Side-chain substitutions in a minibinder against a DUF1934 protein

An arginine stood on one strand of the target, a DUF1934 domain-containing protein from Bacillota, bringing a positive charge to a site rich in nonpolar side chains and glutamates. An 83-residue minibinder was modelled against this site. Every structure and outcome described here came from computation, and none from measurement.

The target sequence was: MKEDVSVRVCGVQRCPGAEEDVSELVCEGVFKHTADGWLLAYEEPSEAGTVKTLLRFADSRVTLTRRGAVRSEMTFAAGECHTIFYELPLGRLTMELHTDSVCASFDGACGTLELCYRLTVRDETVSENRLAVTLAPR

The starting binder was: MKEPKIPFMKLTEEIYEMFKPYIVEEPKIVYDENGKPKLASLLVKIDGEEYYVVMFPYPVDGLIFVQVIPKEKYEEFKRKILR

In silico complex, binder last:
Amino acid sequence: MKEDVSVRVCGVQRCPGAEEDVSELVCEGVFKHTADGWLLAYEEPSEAGTVKTLLRFADSRVTLTRRGAVRSEMTFAAGECHTIFYELPLGRLTMELHTDSVCASFDGACGTLELCYRLTVRDETVSENRLAVTLAPR
Amino acid sequence: MKEPKIPFMKLTEEIYEMFKPYIVEEPKIVYDENGKPKLASLLVKIDGEEYYVVMFPYPVDGLIFVQVIPKEKYEEFKRKILR
């Protein structure tokens, strides 16, 4: 079942030696239950243009992919570390995503997802992050 | 060329170091209304062609996005940002 939803994305980021930075995005999206989880698709503005974002939840794992003006892929699973690749004309750089927790609670197309994670580069913590996604029917 | 601080996080410093031998002018940083860096750009010349390497944070999830834009397309890109 596909449903048009209102999507609120709230990010909290703390870099070493800095105060928390809170960011919020409110947009419209499409939500669909699947056999083993759900899909959420929405478009977000960015400095580089429109970005299409897809979140897939299955087996206590979330994948977040972006297409359009930028391309990225993040995998979240509690206790796991996943590599984020930056493919550039002169070479490849990496960042590690360390997931602390994945919490999802949905009733139909209403609910929340919370991801707590850390990003590291060459084993140095770059940021501690919390991402909260809240859905409601339009 | 001066060794500027590149904002955001360690990854942007690594991007800077990757492109550093090709940089042809001082990096530029765009700030938001609170004085925080929201975009950094490098003009580089690779094999006779000039490109802007544009880096911006997406603080909602903490990633850095990177685009490599031919110089002749950059003014159009800037207008989209400033509109």
């Amino acid at each position: 079942m596909k449903e048009d939803v209102s999507v609120r994305v709230c990010g909290v980021q703390r870099c070493p030696g800095a105060e928390e930075d809170v960011s919020e995005l409110v947009c419209e999206g499409v939500f669909k239950h699947t056999a083993d989880g759900w899909l959420l698709a929405y478009e977000e503005p960015s400095e580089a243009g429109t970005v299409k974002t897809l979140l897939r939840f299955a087996d206590s794992r979330v994948t977040l992919t972006r297409r359009g003006a930028v391309r990225s892929e993040m995998t979240f699973a509690a206790g796991e570390c996943h590599t984020i690749f930056y493919e550039l004309p002169l070479g490849r750089l990496t960042m590690e995503l360390h997931t602390d927790s994945v919490c999802a609670s949905f009733d139909g197309a209403c609910g929340t997802l919370e991801l707590c994670y850390r990003l590291t580069v060459r084993d140095e913590t770059v940021s501690e992050n919390r991402l909260a996604v809240t859905l409601a029917p339009r | 060329m001066k060794e500027p601080k590149i904002p955001f996080m360690k990854l942007t410093e690594e991007i800077y170091e990757m492109f550093k031998p090709y940089i042809v002018e001082e990096p530029k940083i765009v700030y938001d209304e609170n004085g925080k860096p929201k975009l950094a750009s490098l003009l580089v010349k690779i094999d006779g062609e000039e490109y802007y390497v544009v880096m911006f944070p997406y603080p909602v999830d903490g990633l850095i996005f990177v685009q490599v834009i031919p110089k002749e397309k950059y003014e159009e890109f800037k207008r989209k940002i400033l509109r």

The binder's D61 formed a salt bridge with that arginine, target R66. Its first helix lay against target L88, L90, L93 and M95, and its fourth strand made a backbone hydrogen bond to target Y86. Each round altered the parent sequence, meaning the best design so far. Substitutions always refer to the binder.

Round 1 introduced I to V at position 15 and L to M at position 63. Judged against the parent sequence, the predicted hold on the target was neither firmer nor looser. In the first helix, the shorter valine only grazed target L93, on which isoleucine had rested. In the fourth strand, methionine kept target M74 and also reached M95. A small loss may have balanced a small gain, and neither substitution was kept.

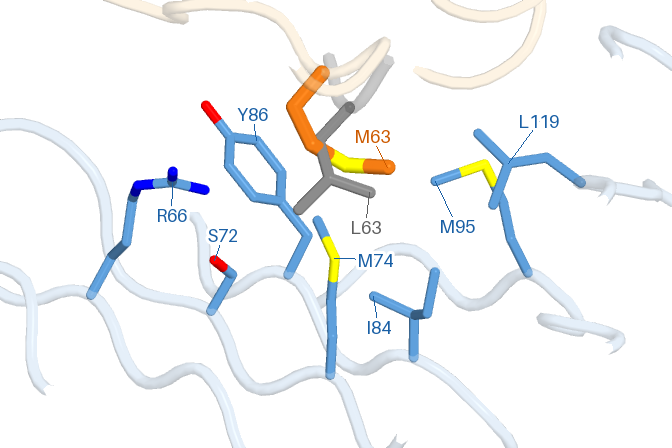
L to M at position 63 is shown near target M74, I84 and M95, with the old side chain gray, the new one orange and target residues blue. These views use one predicted model apiece and draw its polar contacts as dashes; the discussion ignores those that don't recur across predictions.

In round 2, F to L at position 65 and I to F at position 81 yielded a binder expected to grip about as firmly as the parent sequence. Leucine in the fourth strand retained target V70 but lost S72. In the second helix, phenylalanine settled against target A48 and G49, where isoleucine had merely brushed E47. The parent sequence was retained.

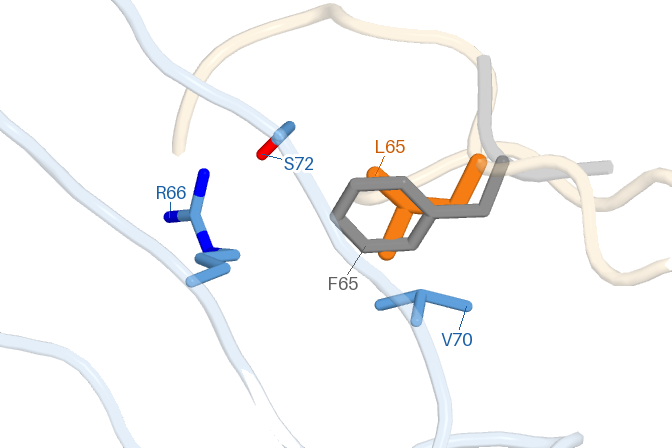
F to L at position 65 is shown with target R66, V70 and S72.

With M to F at position 9 and F to W at position 77 introduced in round 3, predicted affinity held steady. Position 9, in the first helix, gave up target V126 for a glancing contact with Q13. Position 77, in the second, lost target A48, which binder I81 now touched. Neither original contact seemed essential, but the larger rings offered no advantage and were dropped.

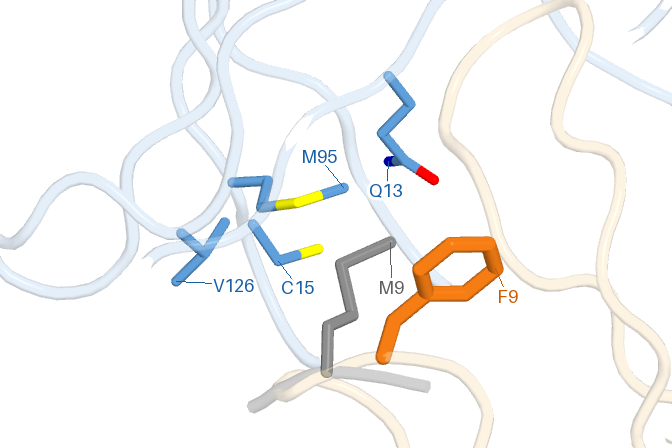
M to F at position 9 is shown with target Q13, C15 and V126.

When round 4 applied F to Y at position 56 and F to N at position 65, computed binding persisted essentially unchanged. In the third strand, F56 had lain against target E47, A48 and V70, whereas tyrosine only skimmed the latter two. Asparagine still met target V70. Together with round 2, this suggested that position 65 did not need a ring. The parent sequence stood.

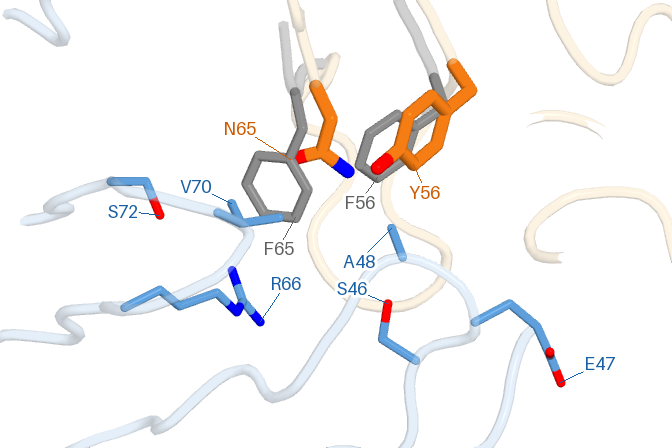
F to Y at position 56 and F to N at position 65 are shown with target E47, A48, V70 and S72.

Round 5 combined Y to D at position 58 with V to I at position 68. The predicted hold was looser, and the variant could not be placed reliably on the target. In the parent sequence, Y58 of the third strand hydrogen-bonded to target E44 and leaned on R66, while V68 of the fourth met P89. Aspartate may have been repelled by E44, although the bulkier isoleucine could also have contributed. Both were discarded.

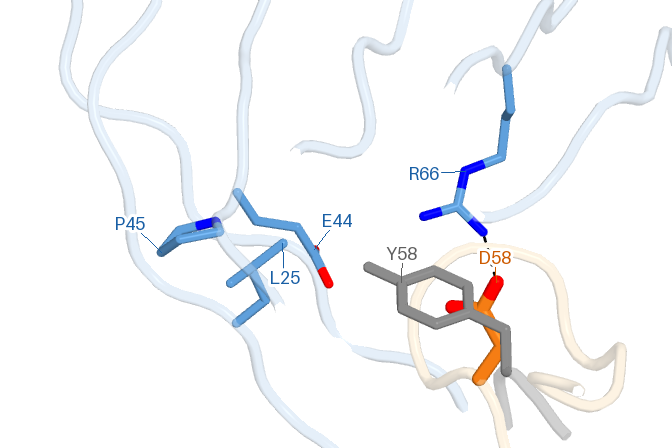
Y to D at position 58 is shown with target E44 and R66.

In round 6, G to A at position 62 and V to M at position 66, both in the fourth strand, gave a binder predicted to grip less firmly. Alanine pressed on target Q13, which glycine had only approached, and methionine kept valine's partners, target Y86 and L88. These contacts did not explain the decline. Crowding by the added methyl group, or the loss of a strand-favoring valine, was plausible. Neither was carried forward.

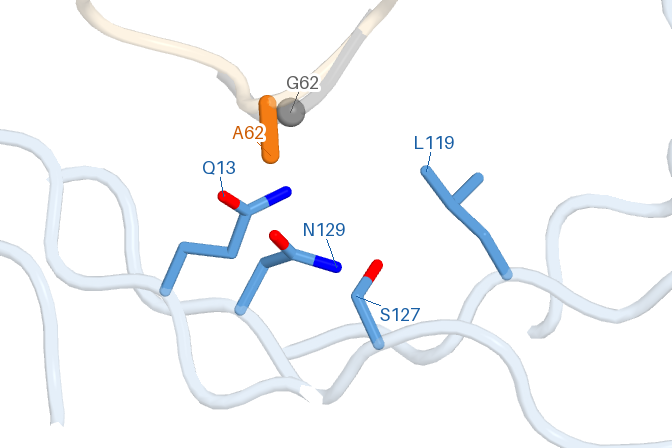
G to A at position 62 is shown with target Q13, L119 and N129.

After K to E at position 36 and K to M at position 38 in round 7, modelled affinity stayed level. The loop residue at 36 lost its salt bridge to target D21, while methionine in the second strand rested on target E47 as lysine had. The bridge thus appeared dispensable, as exposed ion pairs often are. The parent sequence remained.

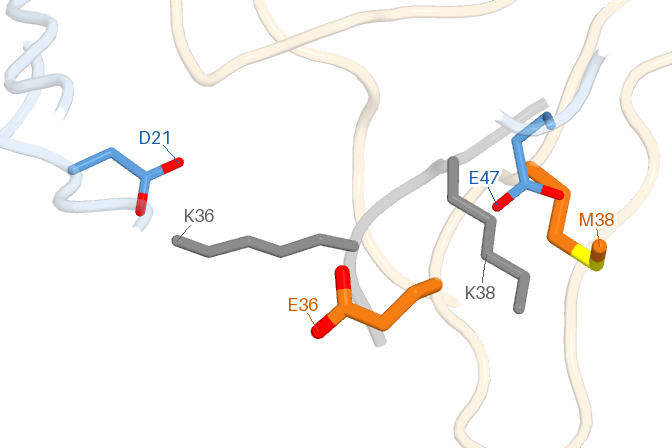
K to E at position 36 and K to M at position 38 are shown with target D21 and E47.

Round 8 made K to Q at position 36 and V to D at position 66. Predicted binding weakened greatly, and no dependable binding arrangement emerged. Since the bridge from K36 to target D21 had just been lost without penalty, aspartate was the likelier cause. It put a charge where valine had nestled against target Y86 and L88, and removing water from a carboxylate is costly. The pair was rejected.

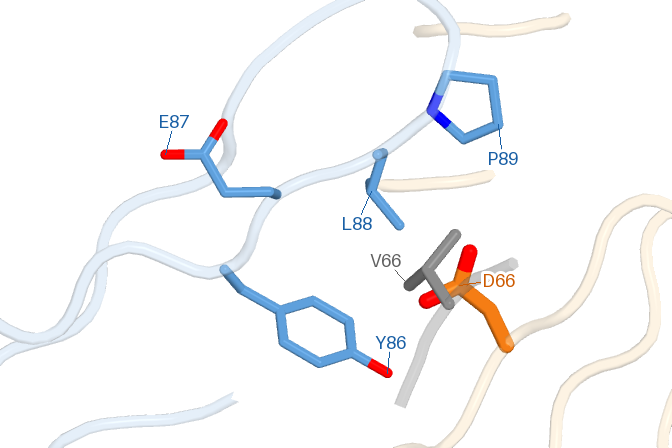
V to D at position 66 is shown with target Y86, L88 and P89.

Round 9 brought L to F at position 11 and E to K at position 14, both in the first helix. Against the parent sequence, the predicted hold was firmer. Phenylalanine kept leucine's contacts with target Y86, L93 and M95 and extended to V121, probably filling this nonpolar patch more completely. Lysine exchanged glutamate's salt bridge to target R122 for one to E124. Nearby, binder P7 gained target C15, V126 and S127. The credit could not be divided, and the double variant became the parent sequence.

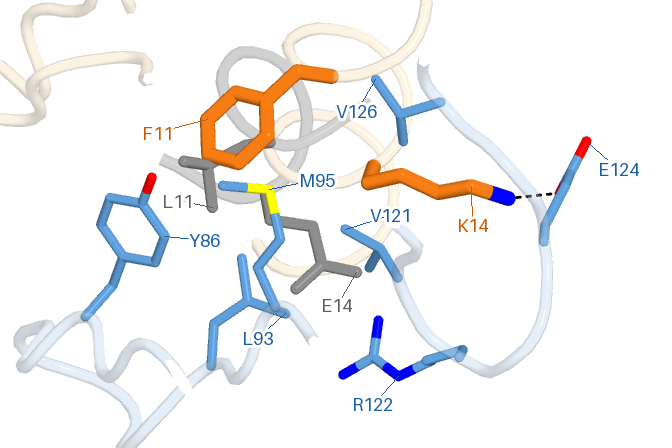
L to F at position 11 and E to K at position 14 are shown with target Y86, L93, M95, V121, R122 and E124.

In round 10, Y to F at position 22 and K to R at position 38 produced a binder expected to grip far less firmly. The ring at 22, in the first helix, still lay on target L90, and arginine lost only a faint contact with target E47. Farther away, binder P7 lost target V126 and S127, and K10 lost a hydrogen bond to the backbone of target T125. The helix may have shifted, but the local contacts did not account for so large a drop. Both substitutions were abandoned.

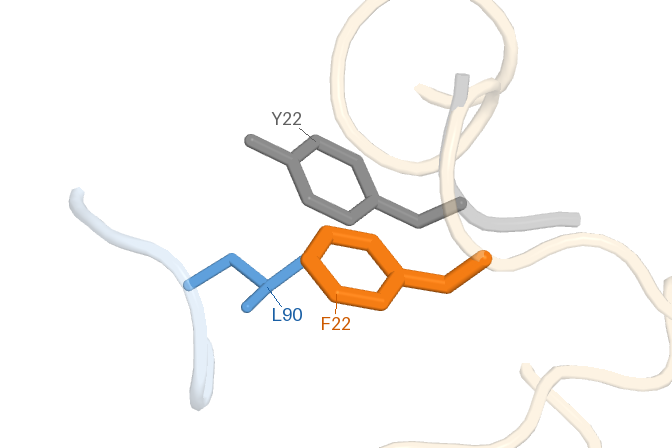
Y to F at position 22 is shown with target L90.

With F to Y at position 19 and I to M at position 64 in round 11, predicted affinity fell sharply and the binder's placement became uncertain. F19 in the first helix had sat against target L88, P89 and L90, a nonpolar surface that might accommodate a hydroxyl poorly. I64 had supplied the backbone hydrogen bond to target Y86, and unbranched methionine might have supported that strand less well. Either could have been responsible, and neither was kept.

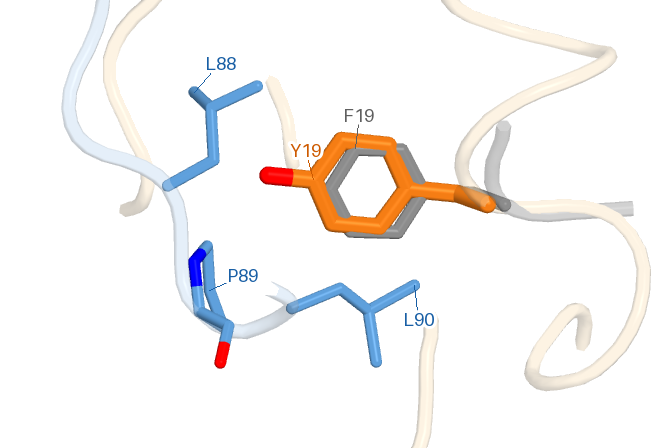
F to Y at position 19, laid onto the earlier design's pose, is shown with target L88, P89 and L90.

When round 12 applied M to A at position 18 and Y to N at position 58, computed binding strengthened. Alanine in the first helix surrendered methionine's contacts with target L88 and G91 and only brushed L90. Asparagine gave up the ring's packing but preserved the hydrogen bond to target E44. Unlike the aspartate of round 5, its neutral amide could donate to a carboxylate. Binder K5, P7 and F65 gained target A18, Q13 and R66, respectively, so the smaller side chains may have let the binder seat itself better. This pair joined the parent sequence.

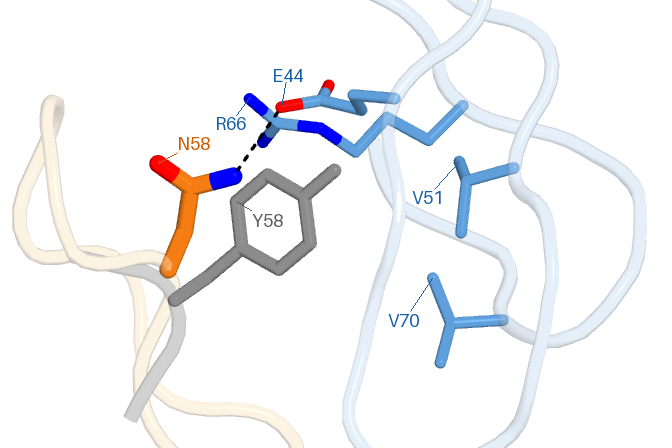
Y to N at position 58 is shown with target E44, R66 and V70.

Round 13 tested F to L at position 19 and I to V at position 23. The predicted hold was no firmer or looser than that of the new parent sequence. Leucine only grazed target L88 and P89, but binder I15 and V53 picked up those residues, perhaps compensating. Position 23, in a loop, had no lasting target contact in either form. Neither was adopted.

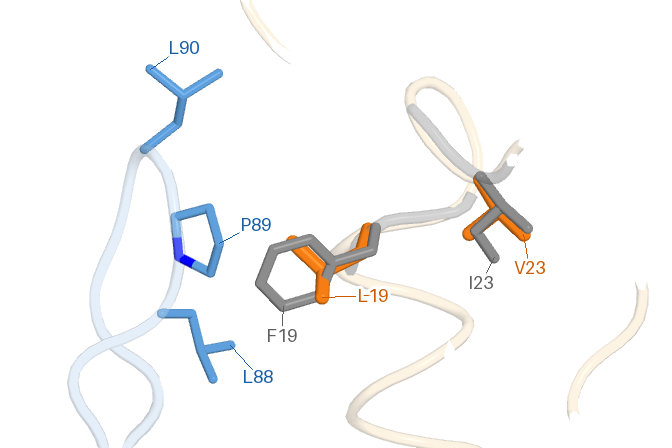
F to L at position 19 and I to V at position 23 are shown with target L88, P89 and L90.

Round 14 paired F to L at position 19 with E to S at position 72, yielding a binder predicted to grip just as firmly. Position 72, in the second helix, stayed clear of the target. Leucine again lost most of the ring's contacts while binder I15 and V53 filled in, reinforcing the inference that a smaller nonpolar residue was tolerable here. The parent sequence was unchanged.

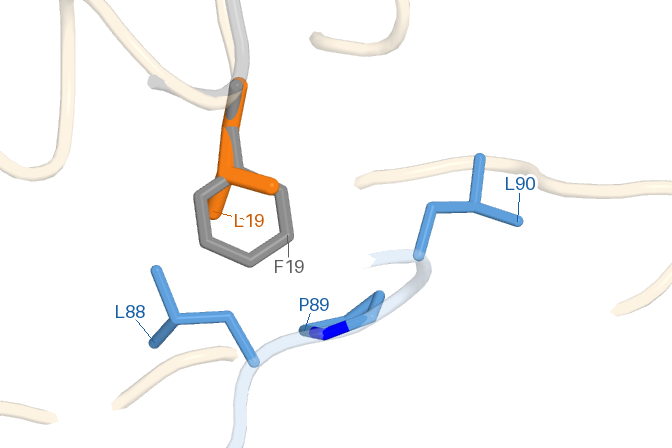
F to L at position 19 is shown with target L88, P89 and L90.

With I to V at position 23 and V to I at position 24 in round 15, expected affinity held steady. Neither loop position touched the target consistently before or after, so moving a methyl group between them probably mattered little. The variant was set aside.

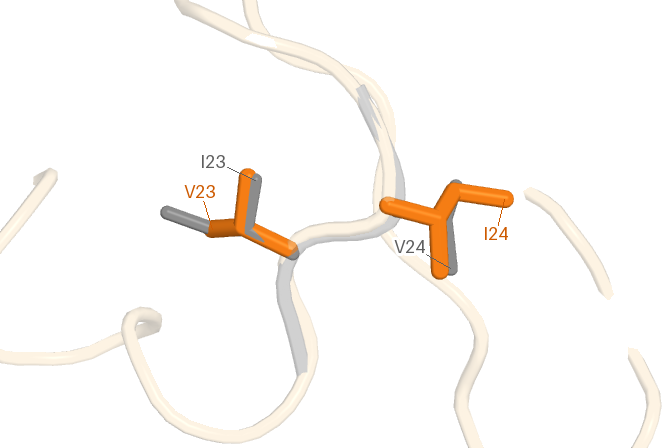
I to V at position 23 and V to I at position 24 are shown, with no target residue near enough to draw.

Round 16 applied V to L at position 60 and I to E at position 81. Modelled binding weakened severely, leaving no trustworthy picture of the complex. V60, in the loop between the third and fourth strands, had fitted among target V9, S23, E24 and L131, where leucine may have been too long. I81 had rested on target E47 and A48, so glutamate risked charge repulsion that the phenylalanine of round 2 did not. Both were discarded.

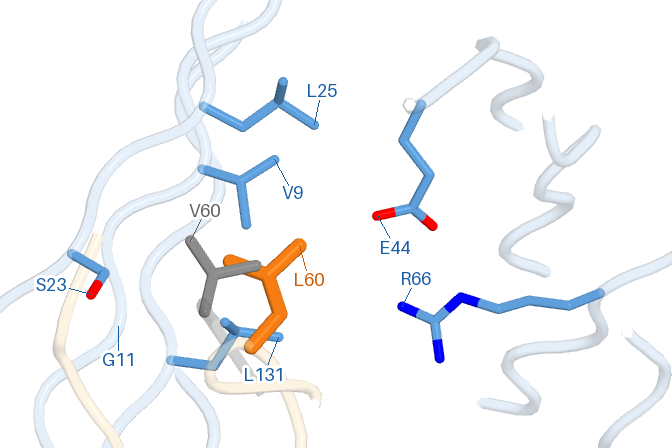
V to L at position 60, laid onto the earlier design's pose, is shown with target V9, S23 and L131.

Round 17 introduced V to P at position 60 and D to Y at position 61. The predicted hold was looser than the parent sequence's. Proline kept most of valine's partners. Tyrosine spread across target V9, L64 and R66 and hydrogen-bonded to Y42 and E44, but aspartate's salt bridge to R66 and its backbone hydrogen bond to target N129 vanished. Binder F56 also left target E47 and V70. The added packing apparently did not repay these losses or a stiffened loop, and the pair was rejected.

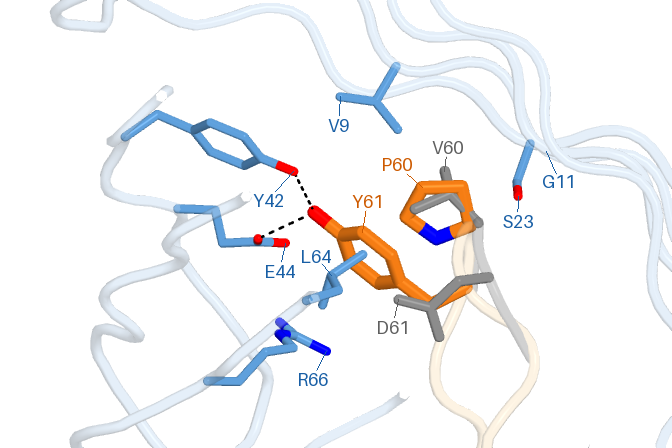
V to P at position 60 and D to Y at position 61 are shown with target V9, S23, Y42, E44 and R66.

In round 18, P to D at position 59 and D to G at position 61 gave a binder predicted to grip much less firmly. Position 59 kept its backbone hydrogen bond to target S23 but lost the one to Q13. Glycine kept the bond to target Y117 but lost R66, N129 and L131. Removing proline and adding glycine probably also made the loop floppier. The parent sequence was retained.

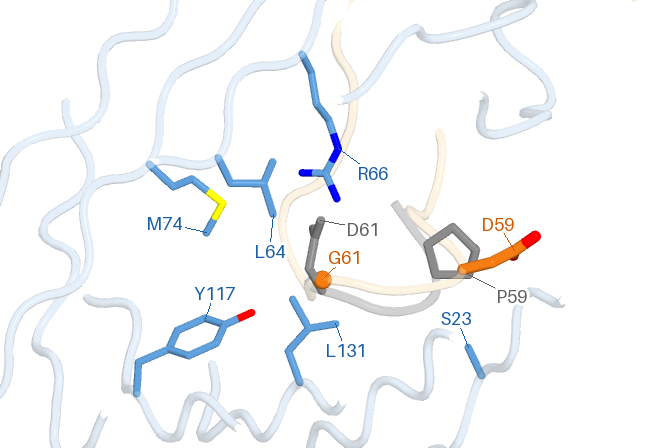
P to D at position 59 and D to G at position 61 are shown with target S23, R66, Y117 and L131.

The best design overall was therefore that of round 12, carrying F11, K14, A18 and N58. It was predicted to bind far better than the starting design, and its interface was modelled with confidence.

Its sequence was: MKEPKIPFMKFTEKIYEAFKPYIVEEPKIVYDENGKPKLASLLVKIDGEEYYVVMFPNPVDGLIFVQVIPKEKYEEFKRKILR

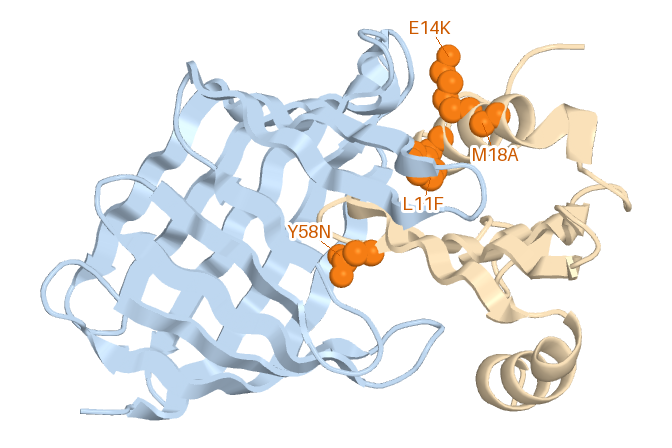
The final complex is shown with the target pale blue, the binder pale orange and the side chains that differ from the start as orange spheres.

Because substitutions came in pairs, preferences at single positions remained inferences. In the binder's first helix, the predictions favored a large nonpolar ring at 11 against target Y86, L93, M95 and V121, together with lysine at 14 beside target E124. They favored a small residue at 18 alongside a neutral hydrogen-bond donor at 58 facing target E44. Position 19 accepted phenylalanine or leucine near target L88 and P89, and Y22 was best left on target L90.

The predictions also favored preserving the binder's loop from 59 to 62, with proline for rigidity, a compact valine by target V9 and L131, aspartate opposite target R66, and then glycine. In the adjoining strand, they favored the branched nonpolar I64 and V66 at target Y86. Binder positions 9, 23, 24, 36, 65, 72 and 77 appeared permissive. The changes to avoid, on these predictions, were acidic residues facing target E44 or E47, charge or a hydroxyl against the nonpolar patch around target L88, and alterations to the loop that met target R66.